Minibinder design against a bacterial head decoration protein

The starting design is a 65-residue minibinder that rests two helices against its target, a bacterial head decoration protein. All structures and outcomes here are computed: the effect of each change is inferred from a predicted complex, not measured.

Target: MAAFIHDTVLDQALSYIDSNCENLYICSTQPTTFAEASSTYKLGTKATPSIGAPTNGDSSGRKIVVAAITDGTVSANGTAGFVALTDDSASMLLAVQALNATQVLTSGNTFTLTEFDITIPDPA

Starting design: ESWLLVDFDIEEDEDAPEEPREIAEELKELAEEAEGDPEMRRLLNLAARGLVQEYPGRFRLRPAA

Predicted structure:
Amino acid sequence: MAAFIHDTVLDQALSYIDSNCENLYICSTQPTTFAEASSTYKLGTKATPSIGAPTNGDSSGRKIVVAAITDGTVSANGTAGFVALTDDSASMLLAVQALNATQVLTSGNTFTLTEFDITIPDPA
Amino acid sequence: ESWLLVDFDIEEDEDAPEEPREIAEELKELAEEAEGDPEMRRLLNLAARGLVQEYPGRFRLRPAA
């Protein structure tokens, strides 16, 4: 019997991210805490990123899609490898996604990101 | 920033609907299986928060012992 109960569980997590995300941080190192994403590893910020409701994942599970960003603000020099979504009012790290390719950033510039997915796959 | 947000007990009202109760049971089971996987535990805590948000007054989160 397939694990059919995971869609509604996955949607609860994904909908929370969509509803509560206040900032996106682009980071040099994979953050594991809110402080790492929002300060220690932060290279740049995009406030109120555009997200959406959960949909079917490409292969399995469920996903949300973070819309392309064209106006991110770079606040530190470095090489970005990760993006983090946060609920800053609650000091929570919501999700972390590795970039497909690193980006070299220079403080004072903008950064851009193509649209990307946050996917929770079905259990193997 | 804390592991306390990862491990909640979900309290439910006596007359909570069946479907979200099934979700709560699944979350507890998956949380036990997510030991040693901090990203999965983070996602499960977000799901627990989403459950409470969607069914206000039916569920509460308490830090696990």

From the binder's helix 1, I23 meets target T8, while E26 and L27 lie against target V9. Helix 2 supplies the rest, with L43, L46, A47 and R49 covering a largely hydrophobic patch and L51, Q53 and E54 making hydrogen bonds to target Q12 or N20. Each trial changes the template, meaning the best design so far, and is compared with it.

Trial 1. R49->Y replaces a helix 2 arginine that lies against target Y16 and M92. Predicted affinity decreases. The variant cannot be placed reliably on the target, so its contacts are unknown. A flexible arginine may fit along these two residues in a way that a rigid ring cannot.

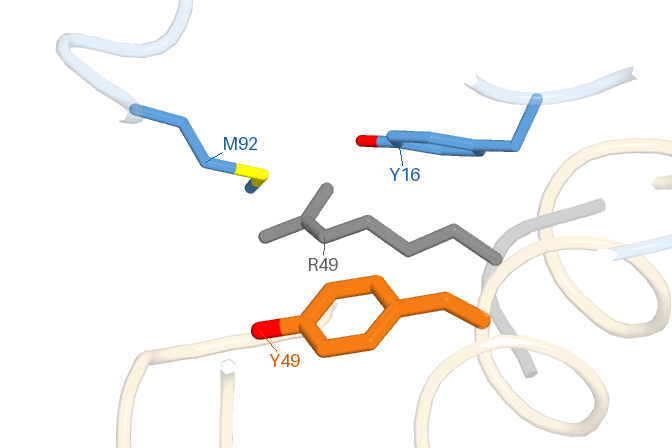
R49->Y beside target Y16 and M92, with the old side chain in gray, the new one in orange and target residues in blue. These views use one predicted model apiece and draw its polar contacts as dashes; the text follows the consensus of the predictions, so the two can differ.

Trial 2. I23->T + A47->L changes a helix 1 residue touching target T8 and a helix 2 residue touching target Q12 and A13. The pair is computed to be unfavorable, and the binder's position becomes uncertain. Threonine offers less hydrophobic surface, and leucine may crowd a spot where alanine lets the helices sit close. Either could be responsible.

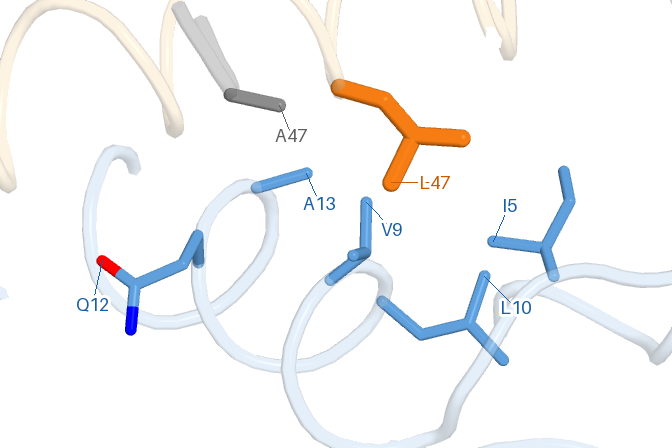
A47->L with target I5, V9, L10, Q12 and A13.

Trial 3. L46->T + L51->T alters two helix 2 leucines. L46 contacts target A13, Y16, I17 and L94, and L51 shares a backbone hydrogen bond with target Q12. Computed binding goes down, leaving no dependable model of the complex. A short polar residue probably fills the hydrophobic site at 46 poorly, though the changes are not tested separately.

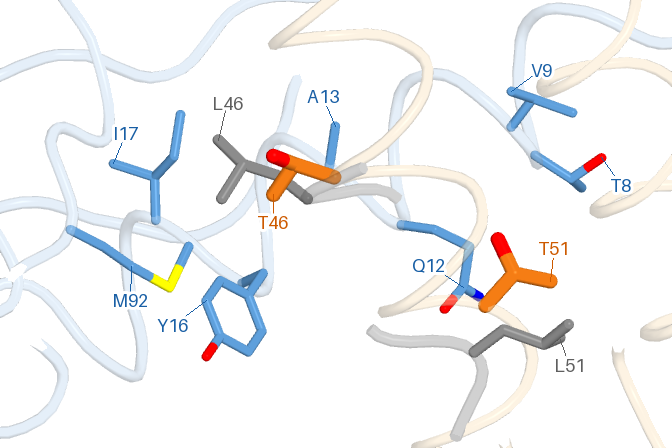
L46->T + L51->T, overlaid on the template's pose, with target T8, V9, Q12, A13, Y16, I17 and M92.

Trial 4. A64->L enlarges a loop residue near the binder's C-terminus that has no consistent contact with the target. Predicted affinity is essentially unchanged, and the template stays. The leucine also remains off the interface, where its extra surface presumably has nothing to cover.

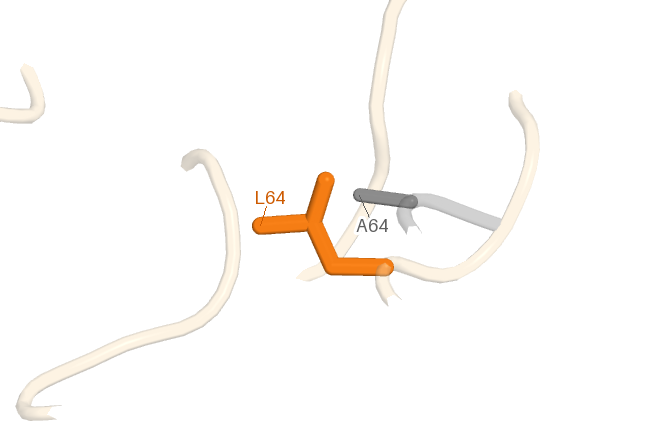
A64->L, with no target residue close enough to draw.

Trial 5. L43->W swaps a helix 2 leucine that touches only target I120. Predicted affinity rises, and this becomes the template. W43 reaches target I17 and I118 as well as I120, and binder W3 gains contacts with target L93, A95 and V96. The broad indole ring likely covers a hydrophobic patch that leucine leaves partly open.

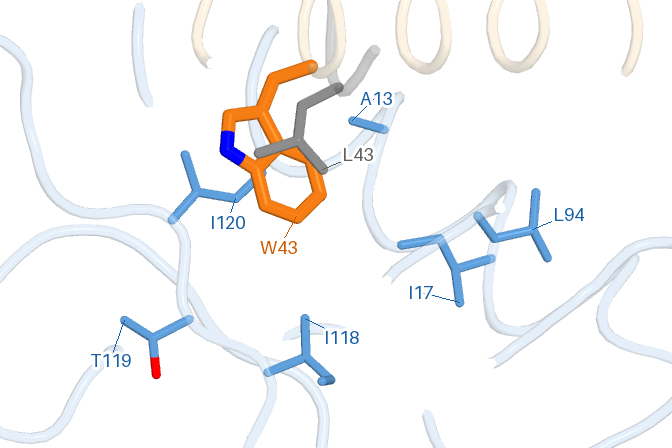
L43->W with target A13, I17, L94, I118, T119 and I120.

Trial 6. S2->V changes a serine in the binder's N-terminal loop that grazes target S91 and M92. The variant ranks about level with the template and is not kept. V2 makes no lasting contact, and binder W3 loses its contacts with target T32, A95 and V96. The loop seems to contribute little in this template.

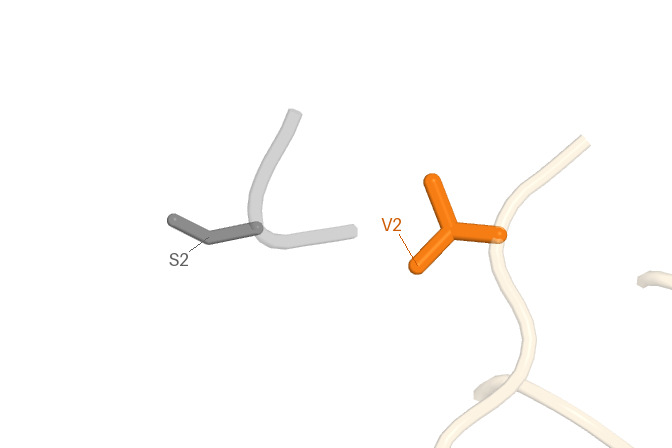
S2->V, with the old binder overlaid on the new pose and no target residue close enough to draw.

Trial 7. W43->P replaces the tryptophan lying on target I17, I118 and I120. Predicted affinity falls sharply, and no reliable binding position emerges. Proline removes the large ring and lacks the backbone NH that a helix uses for hydrogen bonding, so both the contact and helix 2 probably suffer.

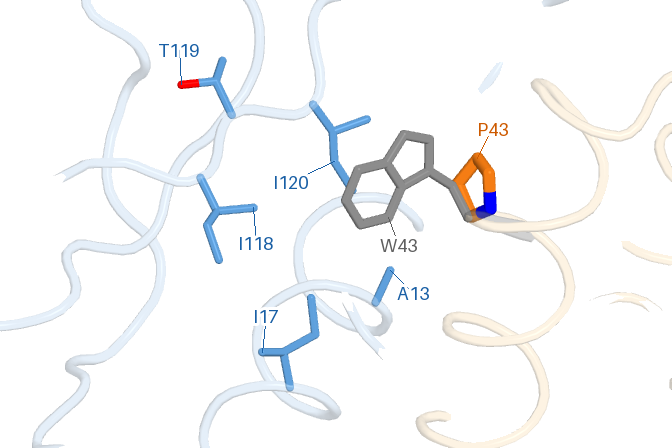
W43->P with target A13, I17, I118, T119 and I120.

Trial 8. E26->M + W43->R + L46->N changes three interface residues. E26 touches target I5 and V9 and hydrogen bonds to target H6, while W43 and L46 cover the hydrophobic patch around target I17. The variant ranks far lower, with its placement in doubt. Charged and polar groups facing that patch are a likely cause, but no change can be singled out.

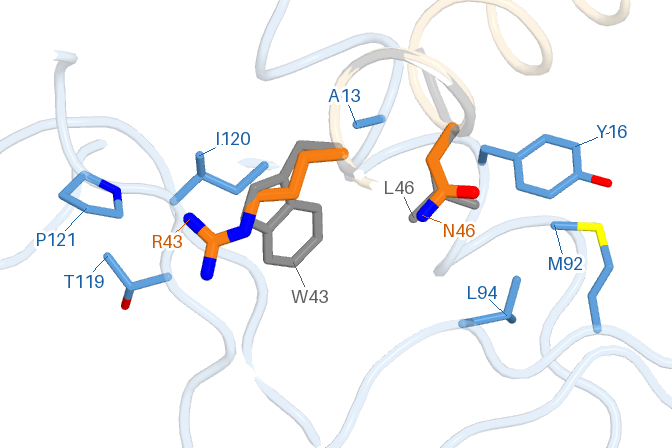
L46->N + W43->R, overlaid on the template's pose, with target A13, Y16, M92, L94, T119, I120 and P121.

Trial 9. L4->P + A31->L alters a loop residue and a helix 1 residue, neither in regular contact with the target. Computed binding goes up, and both changes enter the template. P4 brushes target L93, and L31 stays off the interface. Proline may stiffen the N-terminal loop, but so slight a contact explains little, and either change could account for the gain.

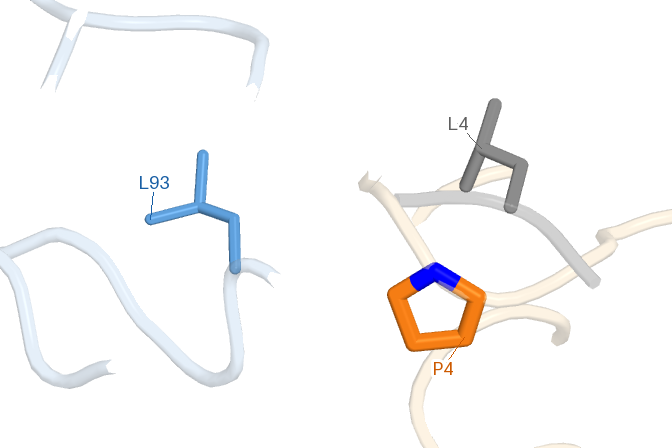
L4->P beside target L93.

Trial 10. I10->L changes a residue in the binder's first strand, outside the interface. The swap is computed to be favorable and is carried forward. L10 does not engage the target either, but other contacts shift. Binder L30 moves from target I5 to H6, binder M40 moves from target I5 to I120, and binder E26 trades a hydrogen bond to the target H6 backbone for contact with I5. The effect is probably indirect, perhaps through the binder's internal packing.

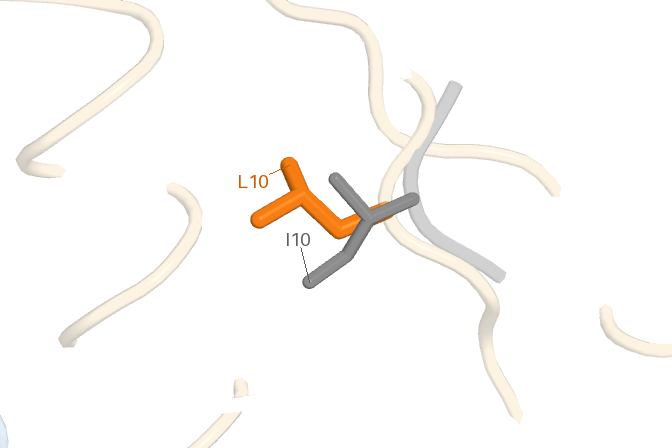
I10->L, with no target residue near enough to show.

Trial 11. L5->P + E54->K + R58->F combines two loop positions that lack stable target contacts with a helix 2 glutamate that hydrogen bonds to target Q12. Predicted affinity increases, so the template takes all three. K54 only skims Q12, and P5 and F58 remain off the interface. Binder P4 now rests on target M92, and binder I23 on target V9. The glutamate's hydrogen bond appears dispensable. Consecutive prolines may steady the loop, though no change is isolated.

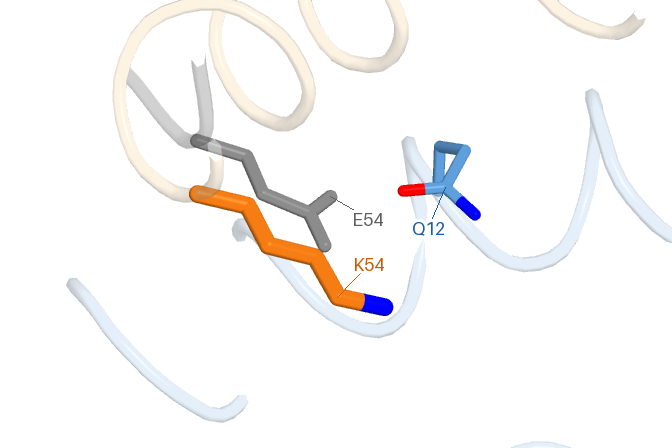
E54->K beside target Q12.

Trial 12. L46->K replaces the leucine seated among target A13, Y16, I17 and L94. Computed binding goes down steeply, and the complex can no longer be modelled with confidence. Lysine would bring a charge into a hydrophobic site with no acidic partner among those residues, which is probably costly.

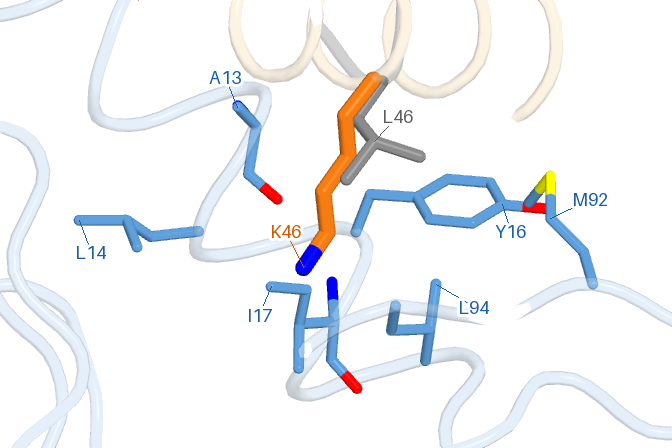
L46->K, overlaid on the template's pose, with target A13, L14, Y16, I17, M92 and L94.

Trial 13. L44->H changes a helix 2 leucine that makes only glancing contact with target V9. It is computed to be strongly unfavorable. H44 has no persistent target contact, and binder S2 loses its contacts with target T33 and F34, including a hydrogen bond. The small loss at 44 itself hardly explains this, so the leucine may support the binder's own fold.

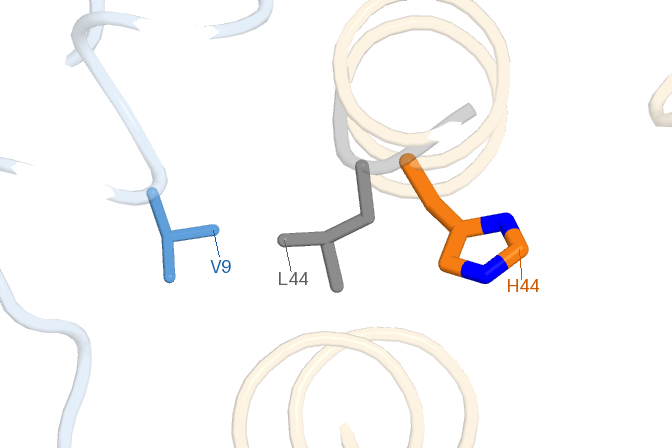
L44->H beside target V9.

Trial 14. E22->A shortens a helix 1 glutamate that just reaches target I5. Predicted affinity holds about steady, and the template is retained. Alanine touches I5 just as lightly, suggesting that the charge adds little at this edge of the interface.

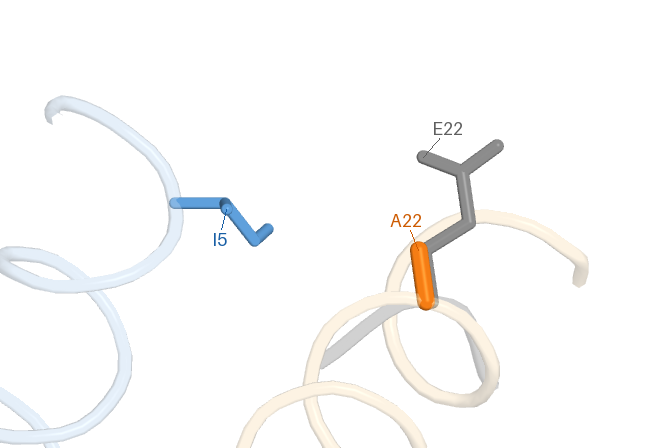
E22->A beside target I5.

Trial 15. S2->N + L46->F changes two contact residues. By now S2 touches target T33 and F34 and hydrogen bonds to the backbones of target F34 and L93, while L46 still meets target A13, Y16, I17 and L94. The variant ranks much lower. N2 keeps T33 and the L93 bond but loses F34. F46 has the same neighbors as leucine, and binder W3 and E26 gain contacts with target L94 and H6 respectively. The lost F34 contact or a strained fit of the larger ring could be the cause, but the contacts do not settle it.

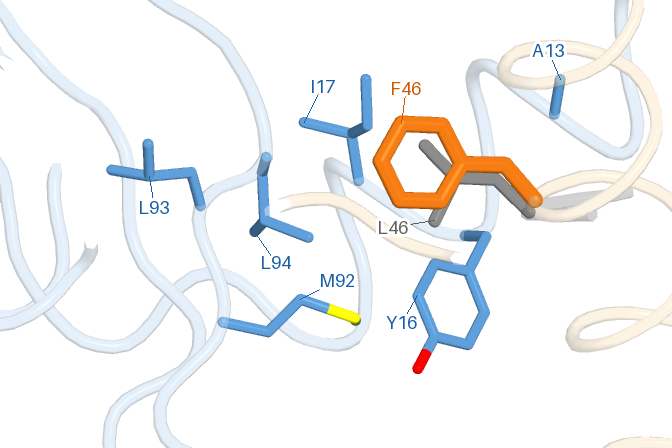
L46->F with target A13, Y16, I17, M92, L93 and L94.

Trial 16. W43->V + A47->W changes the tryptophan on target I17, I118 and I120 and the alanine against target V9, Q12 and A13. Predicted affinity decreases greatly, and the binder has no well-defined position. Valine probably underfills a broad site while tryptophan overfills a tight one, though their effects cannot be separated.

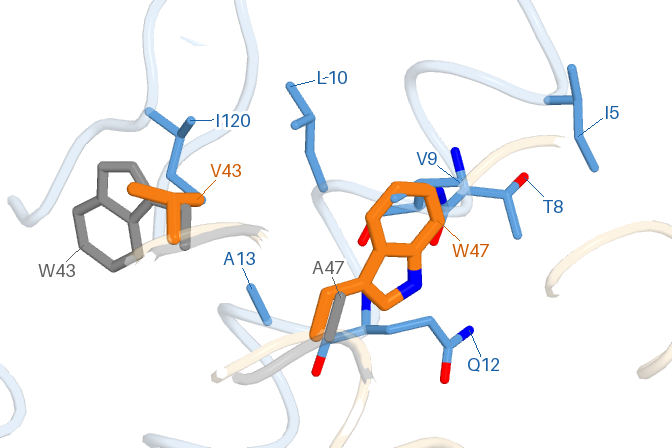
W43->V + A47->W, overlaid on the template's pose, with target I5, T8, V9, L10, Q12, A13 and I120.

The best design is the template from trial 11, carrying L4->P + L5->P + I10->L + A31->L + L43->W + E54->K + R58->F. It ranks far higher than the start, and its interface is predicted with confidence.

Final design: ESWPPVDFDLEEDEDAPEEPREIAEELKELLEEAEGDPEMRRWLNLAARGLVQKYPGFFRLRPAA

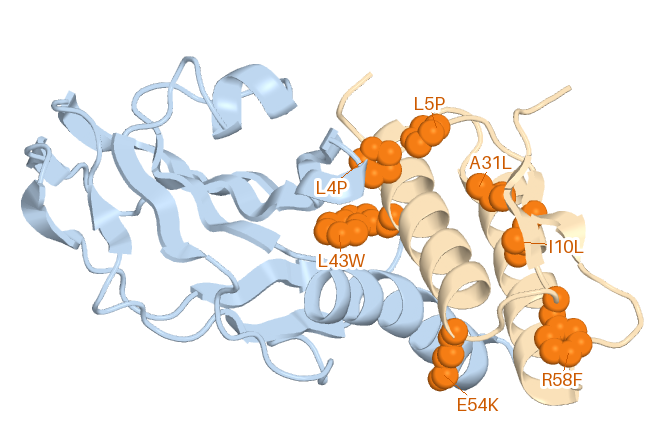
The final complex, with the target in pale blue, the binder in pale orange and side chains that differ from the start as orange spheres.

The predictions favor a binder whose helix 2 fits closely over the target's hydrophobic patch. They favor a large aromatic residue at binder position 43 to span target I17, I118 and I120, and leucine at 46 among target A13, Y16, I17 and L94. A small residue appears to suit 47, although larger ones are tried only alongside other changes. Arginine is preferred to tyrosine at 49, against target Y16 and M92, and nearby binder Q53 hydrogen bonds to target N20.

Around this center, binder I23, E26, L27 and L30 cover target V9 and its neighbors, and binder S2, W3 and P4 lie along the target's M92 to V96 strand. Positions away from the interface can matter too, as leucine at 10 shows, while the changes at 22 and 64 make little difference. The predictions argue against proline at 43, histidine at 44 and charge at 46, and less directly against polar or small residues at 43, departures from leucine at 46 and bulk at 47.